The starting design is a 72-residue helical minibinder aimed at a sequence from bacterial outer membrane porin F. Target and binder are modelled together, so every structure and binding outcome here is computed rather than measured.

Target sequence: MAEDLARFGRTRVYGINFDTDSAVIRAESKAVLDRIVTLLKADGSLKITVEGHTDNTGSLARNKALSQERADAVKAYLVKGGVDGARLRSVGYGSEKPVGNNGTAAGRAQNRRVELAKS

Starting design: SLSYYEENFNPDDETNEEIRKEFKEYMKKAKQGLGPFTLEEIDKYEKQYFEYLDNGEYGKAFVLYIQMLQKQ

Here is the predicted structure of the unmutated complex.
């Protein structure tokens, strides 16, 4: 996570899980989210955009809205964990930026993710 | 990198089951001669995949399957 941010300016985060068609963060996501809080507190110079991403299941408009709501929920978690909100932005990209093949379950699982990008 | 997925890919149970079902369908077709692998390779990959799942190594199982899909 931290190494990818330093080297590439971004990292893919898996294990932030939501209820189906929802922006409600599932409890098992706490461990991953708390690692992000720790990383951001350890380096106060980081300004981060939280990016929401979906697979191509559903409409483009719905996926854009859902990914935005999910990114907002992640940002809110980080702020509640003590990260200065001025360091954080949140953006939903819907299905616009696939990293895996949407034609397979494995590829769709790759696409359902949060990314952290240096702002 | 694929090594990141090995260590960090931890989807919910529904996603894991969806991928497992798809892997089984992939193997069924591969055993019928569809795809780029020999029967010996297919037997090896199938055993390794389920061994990873049995050990709770979901990231390694995932990467094995993704690598097979990329060779299509």
């Amino acid at each position: 996570m931290a190494e990818d941010l330093a080297r590439f300016g971004r990292t893919r985060v898996y294990g932030i899980n939501f209820d189906t068609d929802s922006a409600v963060i599932r409890a098992e996501s706490k461990a991953v989210l708390d690692r992000i809080v720790t990383l951001l507190k350890a380096d106060g110079s980081l300004k981060i955009t939280v990016e929401g991403h979906t697979d191509n299941t559903g409409s483009l408009a719905r996926n854009k809205a859902l990914s935005q709501e999910r990114a907002d929920a992640v940002k809110a978690y980080l702020v509640k964990g003590g990260v200065d909100g001025a360091r954080l932005r949140s953006v939903g990209y819907g299905s616009e930026k696939p990293v895996g093949n949407n034609g397979t379950a494995a590829g769709r699982a790759q696409n359902r993710r949060v990314e952290l990008a240096k702002s | 990198s694929l090594s990141y997925y090995e260590e960090n890919f931890n989807p919910d149970d529904e996603t894991n089951e969806e991928i497992r079902k798809e892997f089984k369908e992939y193997m069924k077709k591969a055993k019928q001669g569809l795809g780029p692998f020999t029967l010996e390779e297919i037997d090896k990959y199938e055993k390794q995949y389920f061994e990873y799942l049995d050990n709770g190594e979901y990231g390694k199982a995932f990467v094995l399957y993704i690598q097979m899909l990329q060779k299509q």

The binder spans two neighbouring patches. Y4 and Y5 of its first helix, with F9 in the following loop, gather around the target's R12 and Y14. Its second and fourth helices cover the target's T104 to R112, a largely helical stretch with small alanines at 105, 106 and 109. This design is the current lead at the outset.

Taken alone, the F62A mutant is predicted to bind about as tightly as the current lead. The binder's F62 rests against the target's A106 and Q110, whereas alanine makes no lasting contact, and binder Y5 also loses its hydrogen bond to target Y14. The ring appears dispensable in this setting, but removing it gains nothing, and F62 stays.

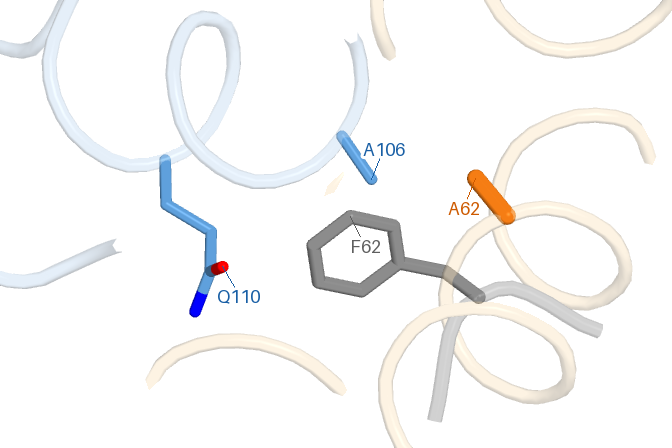
F62A beside target A106 and Q110, with the old side chain gray, the new one orange and target residues blue. Only one of the repeated predictions is pictured each time, with dashes for its possible hydrogen bonds; the text goes by what most predictions agree on, which may be fewer bonds.

With T15R, predicted binding weakens sharply. The binder's T15 hydrogen-bonds to the target's R112, and the mutant has no reliable placement on the target. A long, positive side chain beside another arginine probably brings both crowding and repulsion. The mutation is discarded.

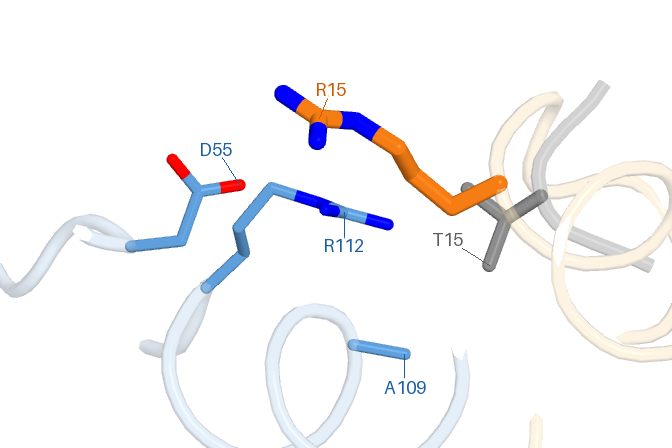
T15R laid onto the earlier design's pose, near target D55, A109 and R112.

E22Q seems to hurt binding badly in the prediction. The binder's E22 lies against the target's T104 and A105 and hydrogen-bonds to the A105 backbone; with glutamine, the complex cannot be modelled with confidence. The two side chains are nearly the same size, which suggests that charge matters. A carboxylate suits the exposed backbone NH groups at the start of a helix, so E22 is retained on both chemical and predicted grounds.

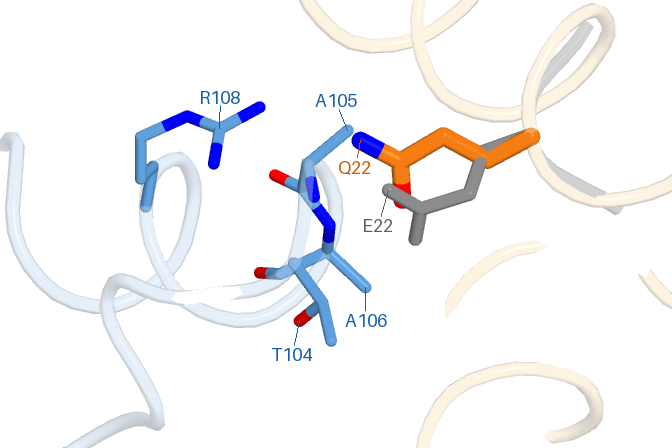
E22Q laid onto the earlier design's pose, near target T104, A105, A106 and R108.

The next mutant combines N8V, N10H and E18H, and the computed outcome is a steep decline in binding. In the current lead, binder N8 only grazes target Y14, and binder N10 grazes G15 and N17. Binder E18 does more, touching the target's A105 and forming a salt bridge with R108. The mutant finds no dependable pose and is dropped. Losing the salt bridge is a plausible cause, though the mutations cannot be separated.

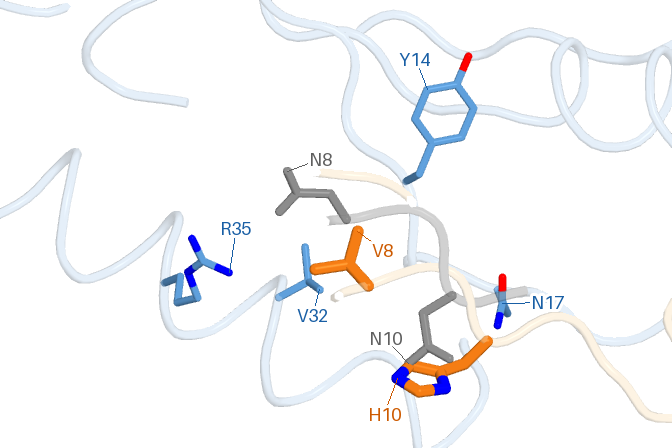
N8V and N10H, with target Y14, N17, V32 and R35.

The Y4K, E14Q, E22D mutant shows far poorer predicted binding. The binder's Y4 had leaned on target R12 and Y14 and hydrogen-bonded to the R12 backbone, while its E14 had no stable partner. Aspartate at 22 keeps the charge but may be too short to reach the target's A105 backbone. With no trustworthy pose to inspect, this remains a guess, and none of the mutations is kept.

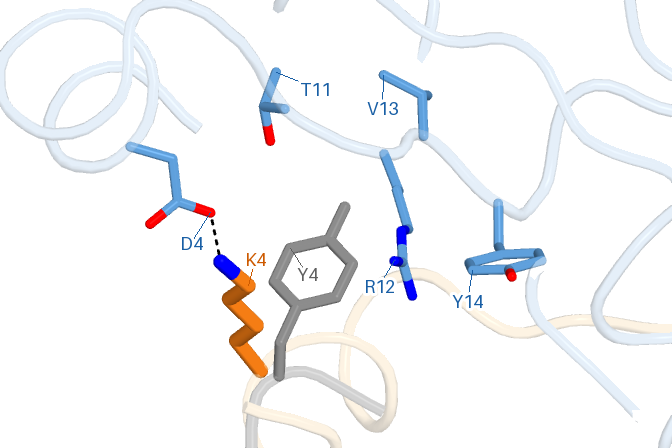
Y4K, with target D4, T11, R12, V13 and Y14.

Taken together, Y4K, N10S and I66L may well give tighter binding than the current lead, according to the prediction. The binder's K4 trades the tyrosine's contacts for a salt bridge with the target's D4, and S10 makes a backbone hydrogen bond to target N17. L66 covers target A106 and Q110 just as isoleucine did. These changes come with the loss of binder Y5's hydrogen bond to Y14 and its contact with Q110.

This comparison credits no single mutation, and all three pass into the current lead. Since lysine is evidently acceptable at 4, suspicion for the previous mutant shifts toward E22D or E14Q.

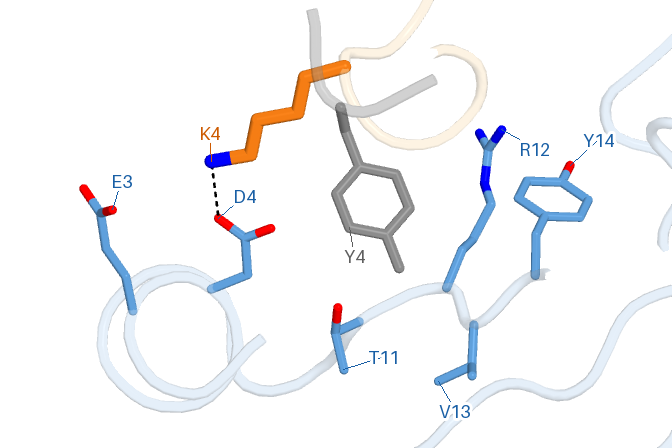
Y4K, with target E3, D4, T11, R12, V13 and Y14.

With F9Y, L66A and L69M, modelled binding weakens. The binder's Y9 still meets target Y14 but exchanges A109 for G15. A66 scarcely reaches target A106, while M69 keeps leucine's contact with T104. Binder E18 gains a salt bridge to R112, but I19 loses A106 and F62 loses Q110. Thinner packing over the target helix may explain the decline, and the mutant is set aside.

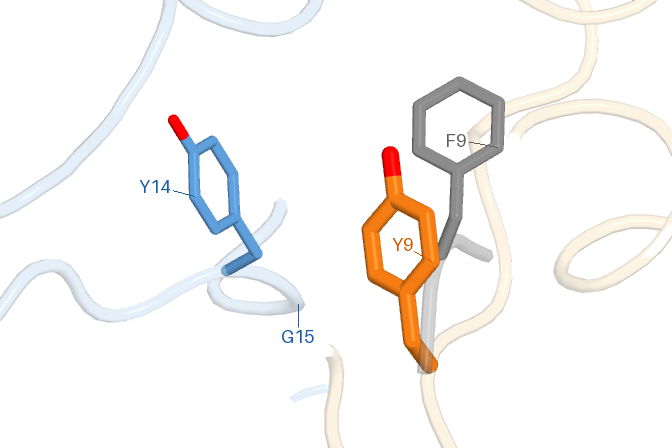
F9Y near target Y14 and G15, with the old binder laid onto the new pose.

F9H by itself looks very damaging to predicted binding. Like tyrosine, histidine keeps the target's Y14 and leaves A109 for G15. It even hydrogen-bonds to the G15 backbone, although binder S10 loses its bond to N17. Both more polar rings abandon the alanine, suggesting that the site prefers a nonpolar ring and that a new hydrogen bond is poor compensation. F9 stays.

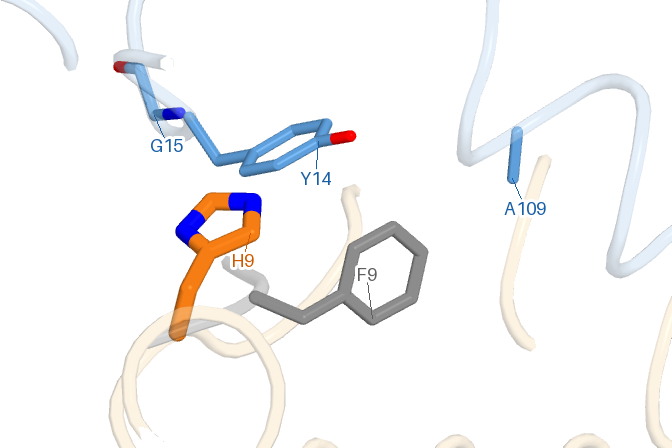
F9H, with target Y14, G15 and A109.

Position 66 reverts through L66I, and the expected result is a decline in binding. Either residue touches the target's A106 and Q110, and binder Y5 actually regains its hydrogen bond to Y14, so the contacts do not explain the loss. Leucine may fit better or favor the helix more than β-branched isoleucine does. This reversal isolates a contribution from L66, which is kept.

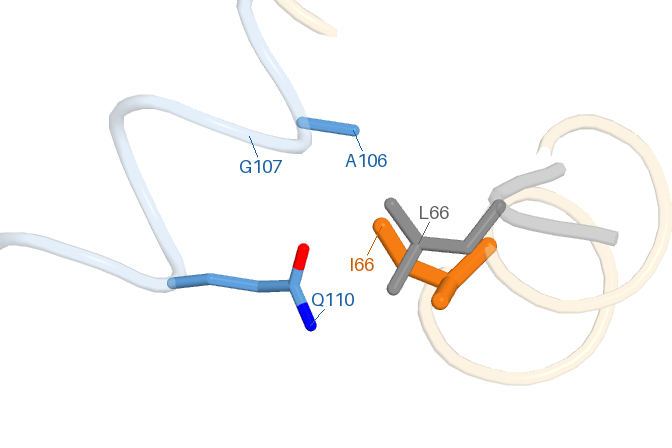
L66I, with target A106, G107 and Q110.

The L66D mutant shows much poorer computed binding. Leucine's contacts with target A106 and Q110 give way to a complex with no credible arrangement. Burying a short, charged side chain against an alanine is likely to be costly, and the current lead is unchanged.

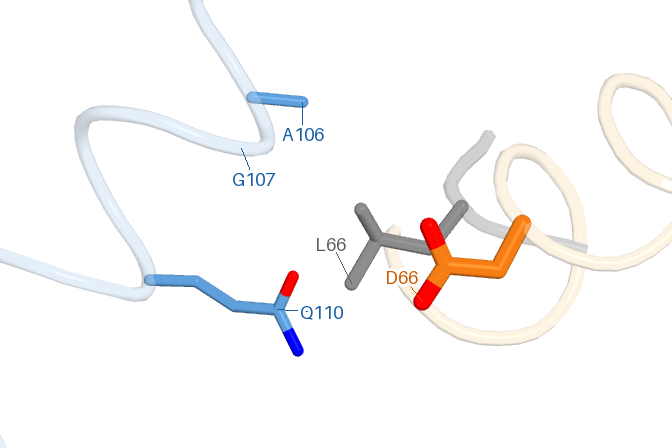
L66D laid onto the earlier design's pose, near target A106, G107 and Q110.

As a group, E14K, T15S and E18Q are predicted to bind less tightly than the current lead. Binder residue 14 merely brushes target T20 either way, and S15 preserves the hydrogen bond to R112. Q18, however, loses the salt bridge to target R108 and most of the contact with A105. That is the likeliest explanation, though it is not isolated, and the group is rejected.

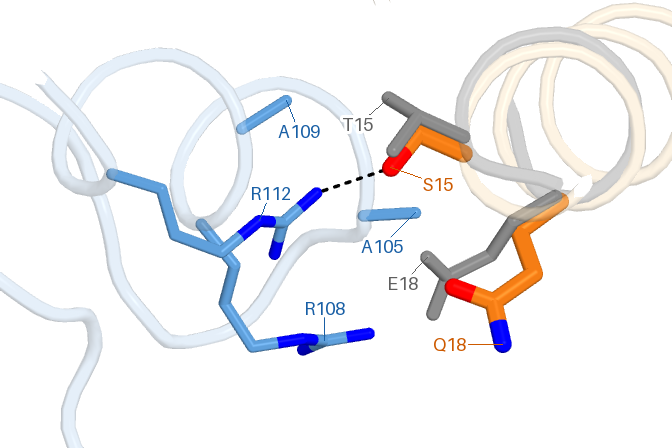
E18Q and T15S, with target A105, R108, A109 and R112.

With S10L, predicted binding improves greatly. Both serine and leucine hold the target's N17 through a backbone hydrogen bond, so the contacts at this position do not account for the gain. Leucine might steady the binder's loop or shield the edge of the interface from water. This mutant becomes the current lead.

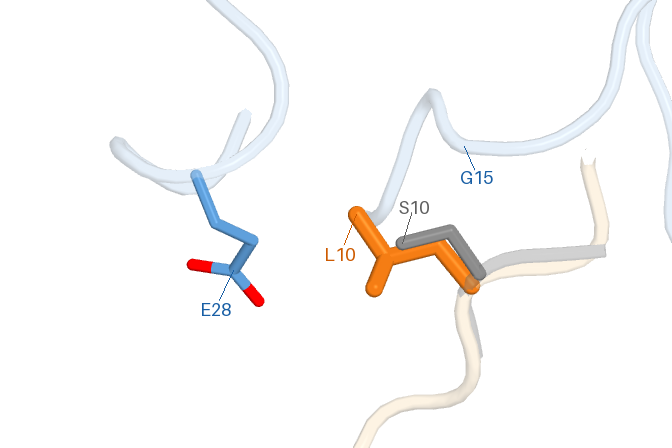
S10L, with target G15 and E28.

The combination of Y5W, L66R and L69V appears to hurt modelled binding severely. In the current lead, binder Y5 nestles among the target's D4, T11, R12 and Y14 and hydrogen-bonds to D4, while L66 and L69 cover A106, Q110 and T104. The mutant has no well-defined pose and is not kept. Arginine at 66 would put charge on a mostly nonpolar patch, as aspartate did, but the other mutations may contribute.

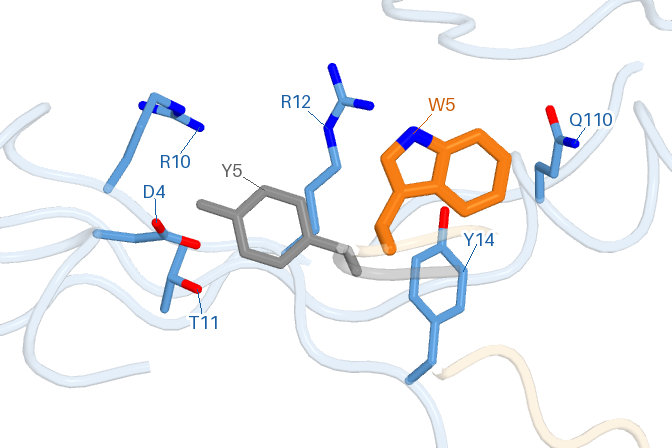
Y5W, with target D4, R10, T11, R12, Y14 and Q110.

Another mutant carries Y5W, E6Y and F62Y, and predicted binding falls steeply. The binder's W5 keeps the hydrogen bond to target D4 but loses close packing with D4 and T11. Y6 contacts and hydrogen-bonds to target Y14 and Q110, yet gives up the salt bridge that E6 makes with R12. Y62 adds hydrogen bonds to the target backbone at A106 and Q110, and binder N8 newly reaches V32 and R35. These additions apparently cannot repay the lost charge pair and altered fit, so the current lead stands.

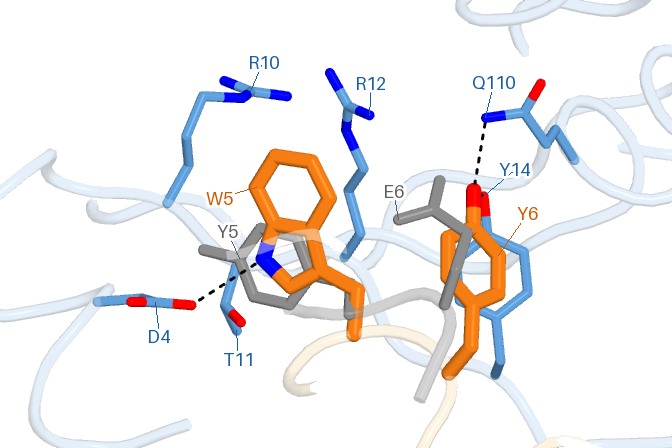
Y5W and E6Y, with target D4, R10, T11, R12, Y14 and Q110.

The E14A mutant shows essentially unchanged predicted binding. The binder's glutamate only skims target T20, and alanine has no persistent contact; elsewhere, binder L10 comes to touch target E28. Position 14 seems peripheral, and the mutation is not adopted.

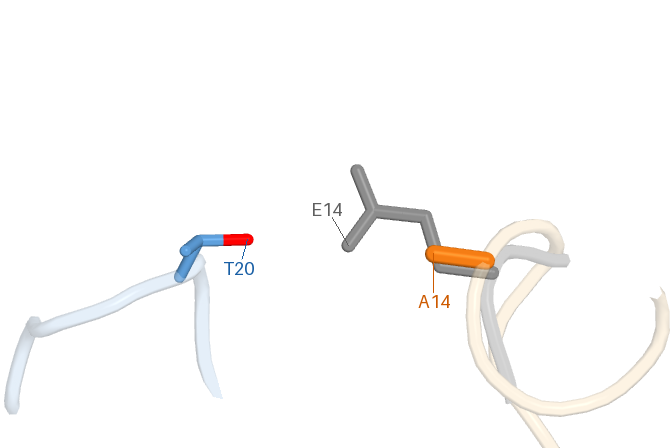
E14A, with target T20.

Together, L10G, F62L and L66I are expected to bind far less tightly than the current lead. The binder's G10 loses the backbone bond to target N17, perhaps because glycine loosens the loop. L62 keeps target A106 but no longer reaches A109 or Q110, while I66 retains leucine's partners. Binder Y5 also lets go of D4, and E6 loses its salt bridge to R12. Only L66I has been tested alone, so the blame cannot be fully divided, and the mutant is discarded.

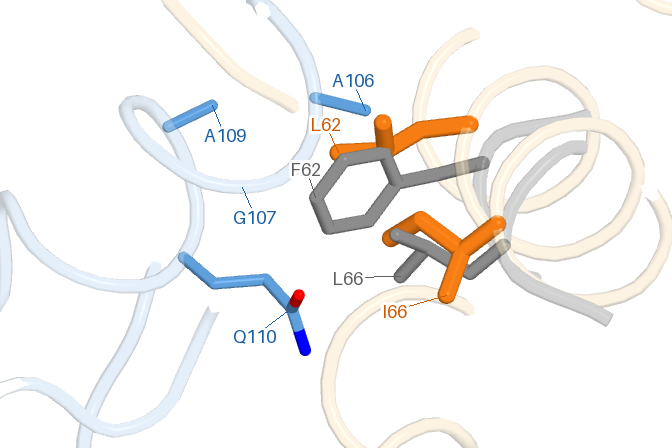
F62L and L66I, with target A106, G107, A109 and Q110.

The best design overall is the one produced by S10L. It differs from the start by Y4K, N10L and I66L, has a confidently modelled interface, and is predicted to bind far better.

Final design: SLSKYEENFLPDDETNEEIRKEFKEYMKKAKQGLGPFTLEEIDKYEKQYFEYLDNGEYGKAFVLYLQMLQKQ

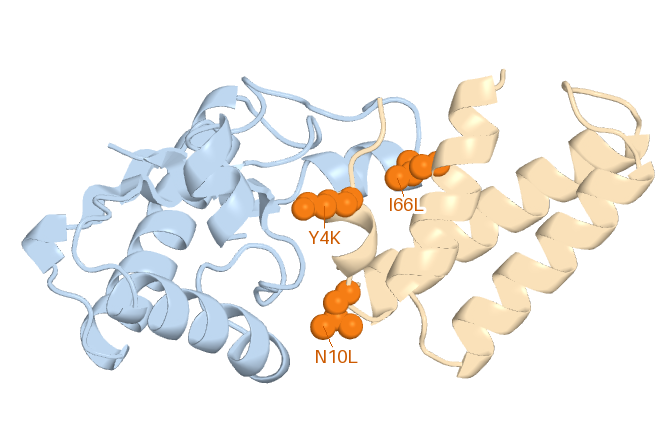
The whole final complex, with the target pale blue, the binder pale orange and side chains that differ from the start as orange spheres.

Against this target, the predictions favor a nonpolar centre bordered by matched charges. Binder F9 covers target A109, I19 covers A105 and A106, Y65 and L66 meet A106, and L69 lies on T104. Leucine is preferred at 66, and also at 10, where the backbone holds target N17. F62 adds packing, although alanine is tolerated there in the starting design.

Around this centre, the predictions favor glutamate at binder position 22 for the target's A105 backbone, glutamate at 18 for R108, and a small hydroxyl side chain at 15 for R112. On the first helix, the best design pairs K4 with target D4 and E6 with R12, and seats Y5 between D4 and Y14. They argue against charge at 66, arginine at 15, histidine at 9, neutralizing E22, and trading established packing or salt bridges for extra hydrogen bonds.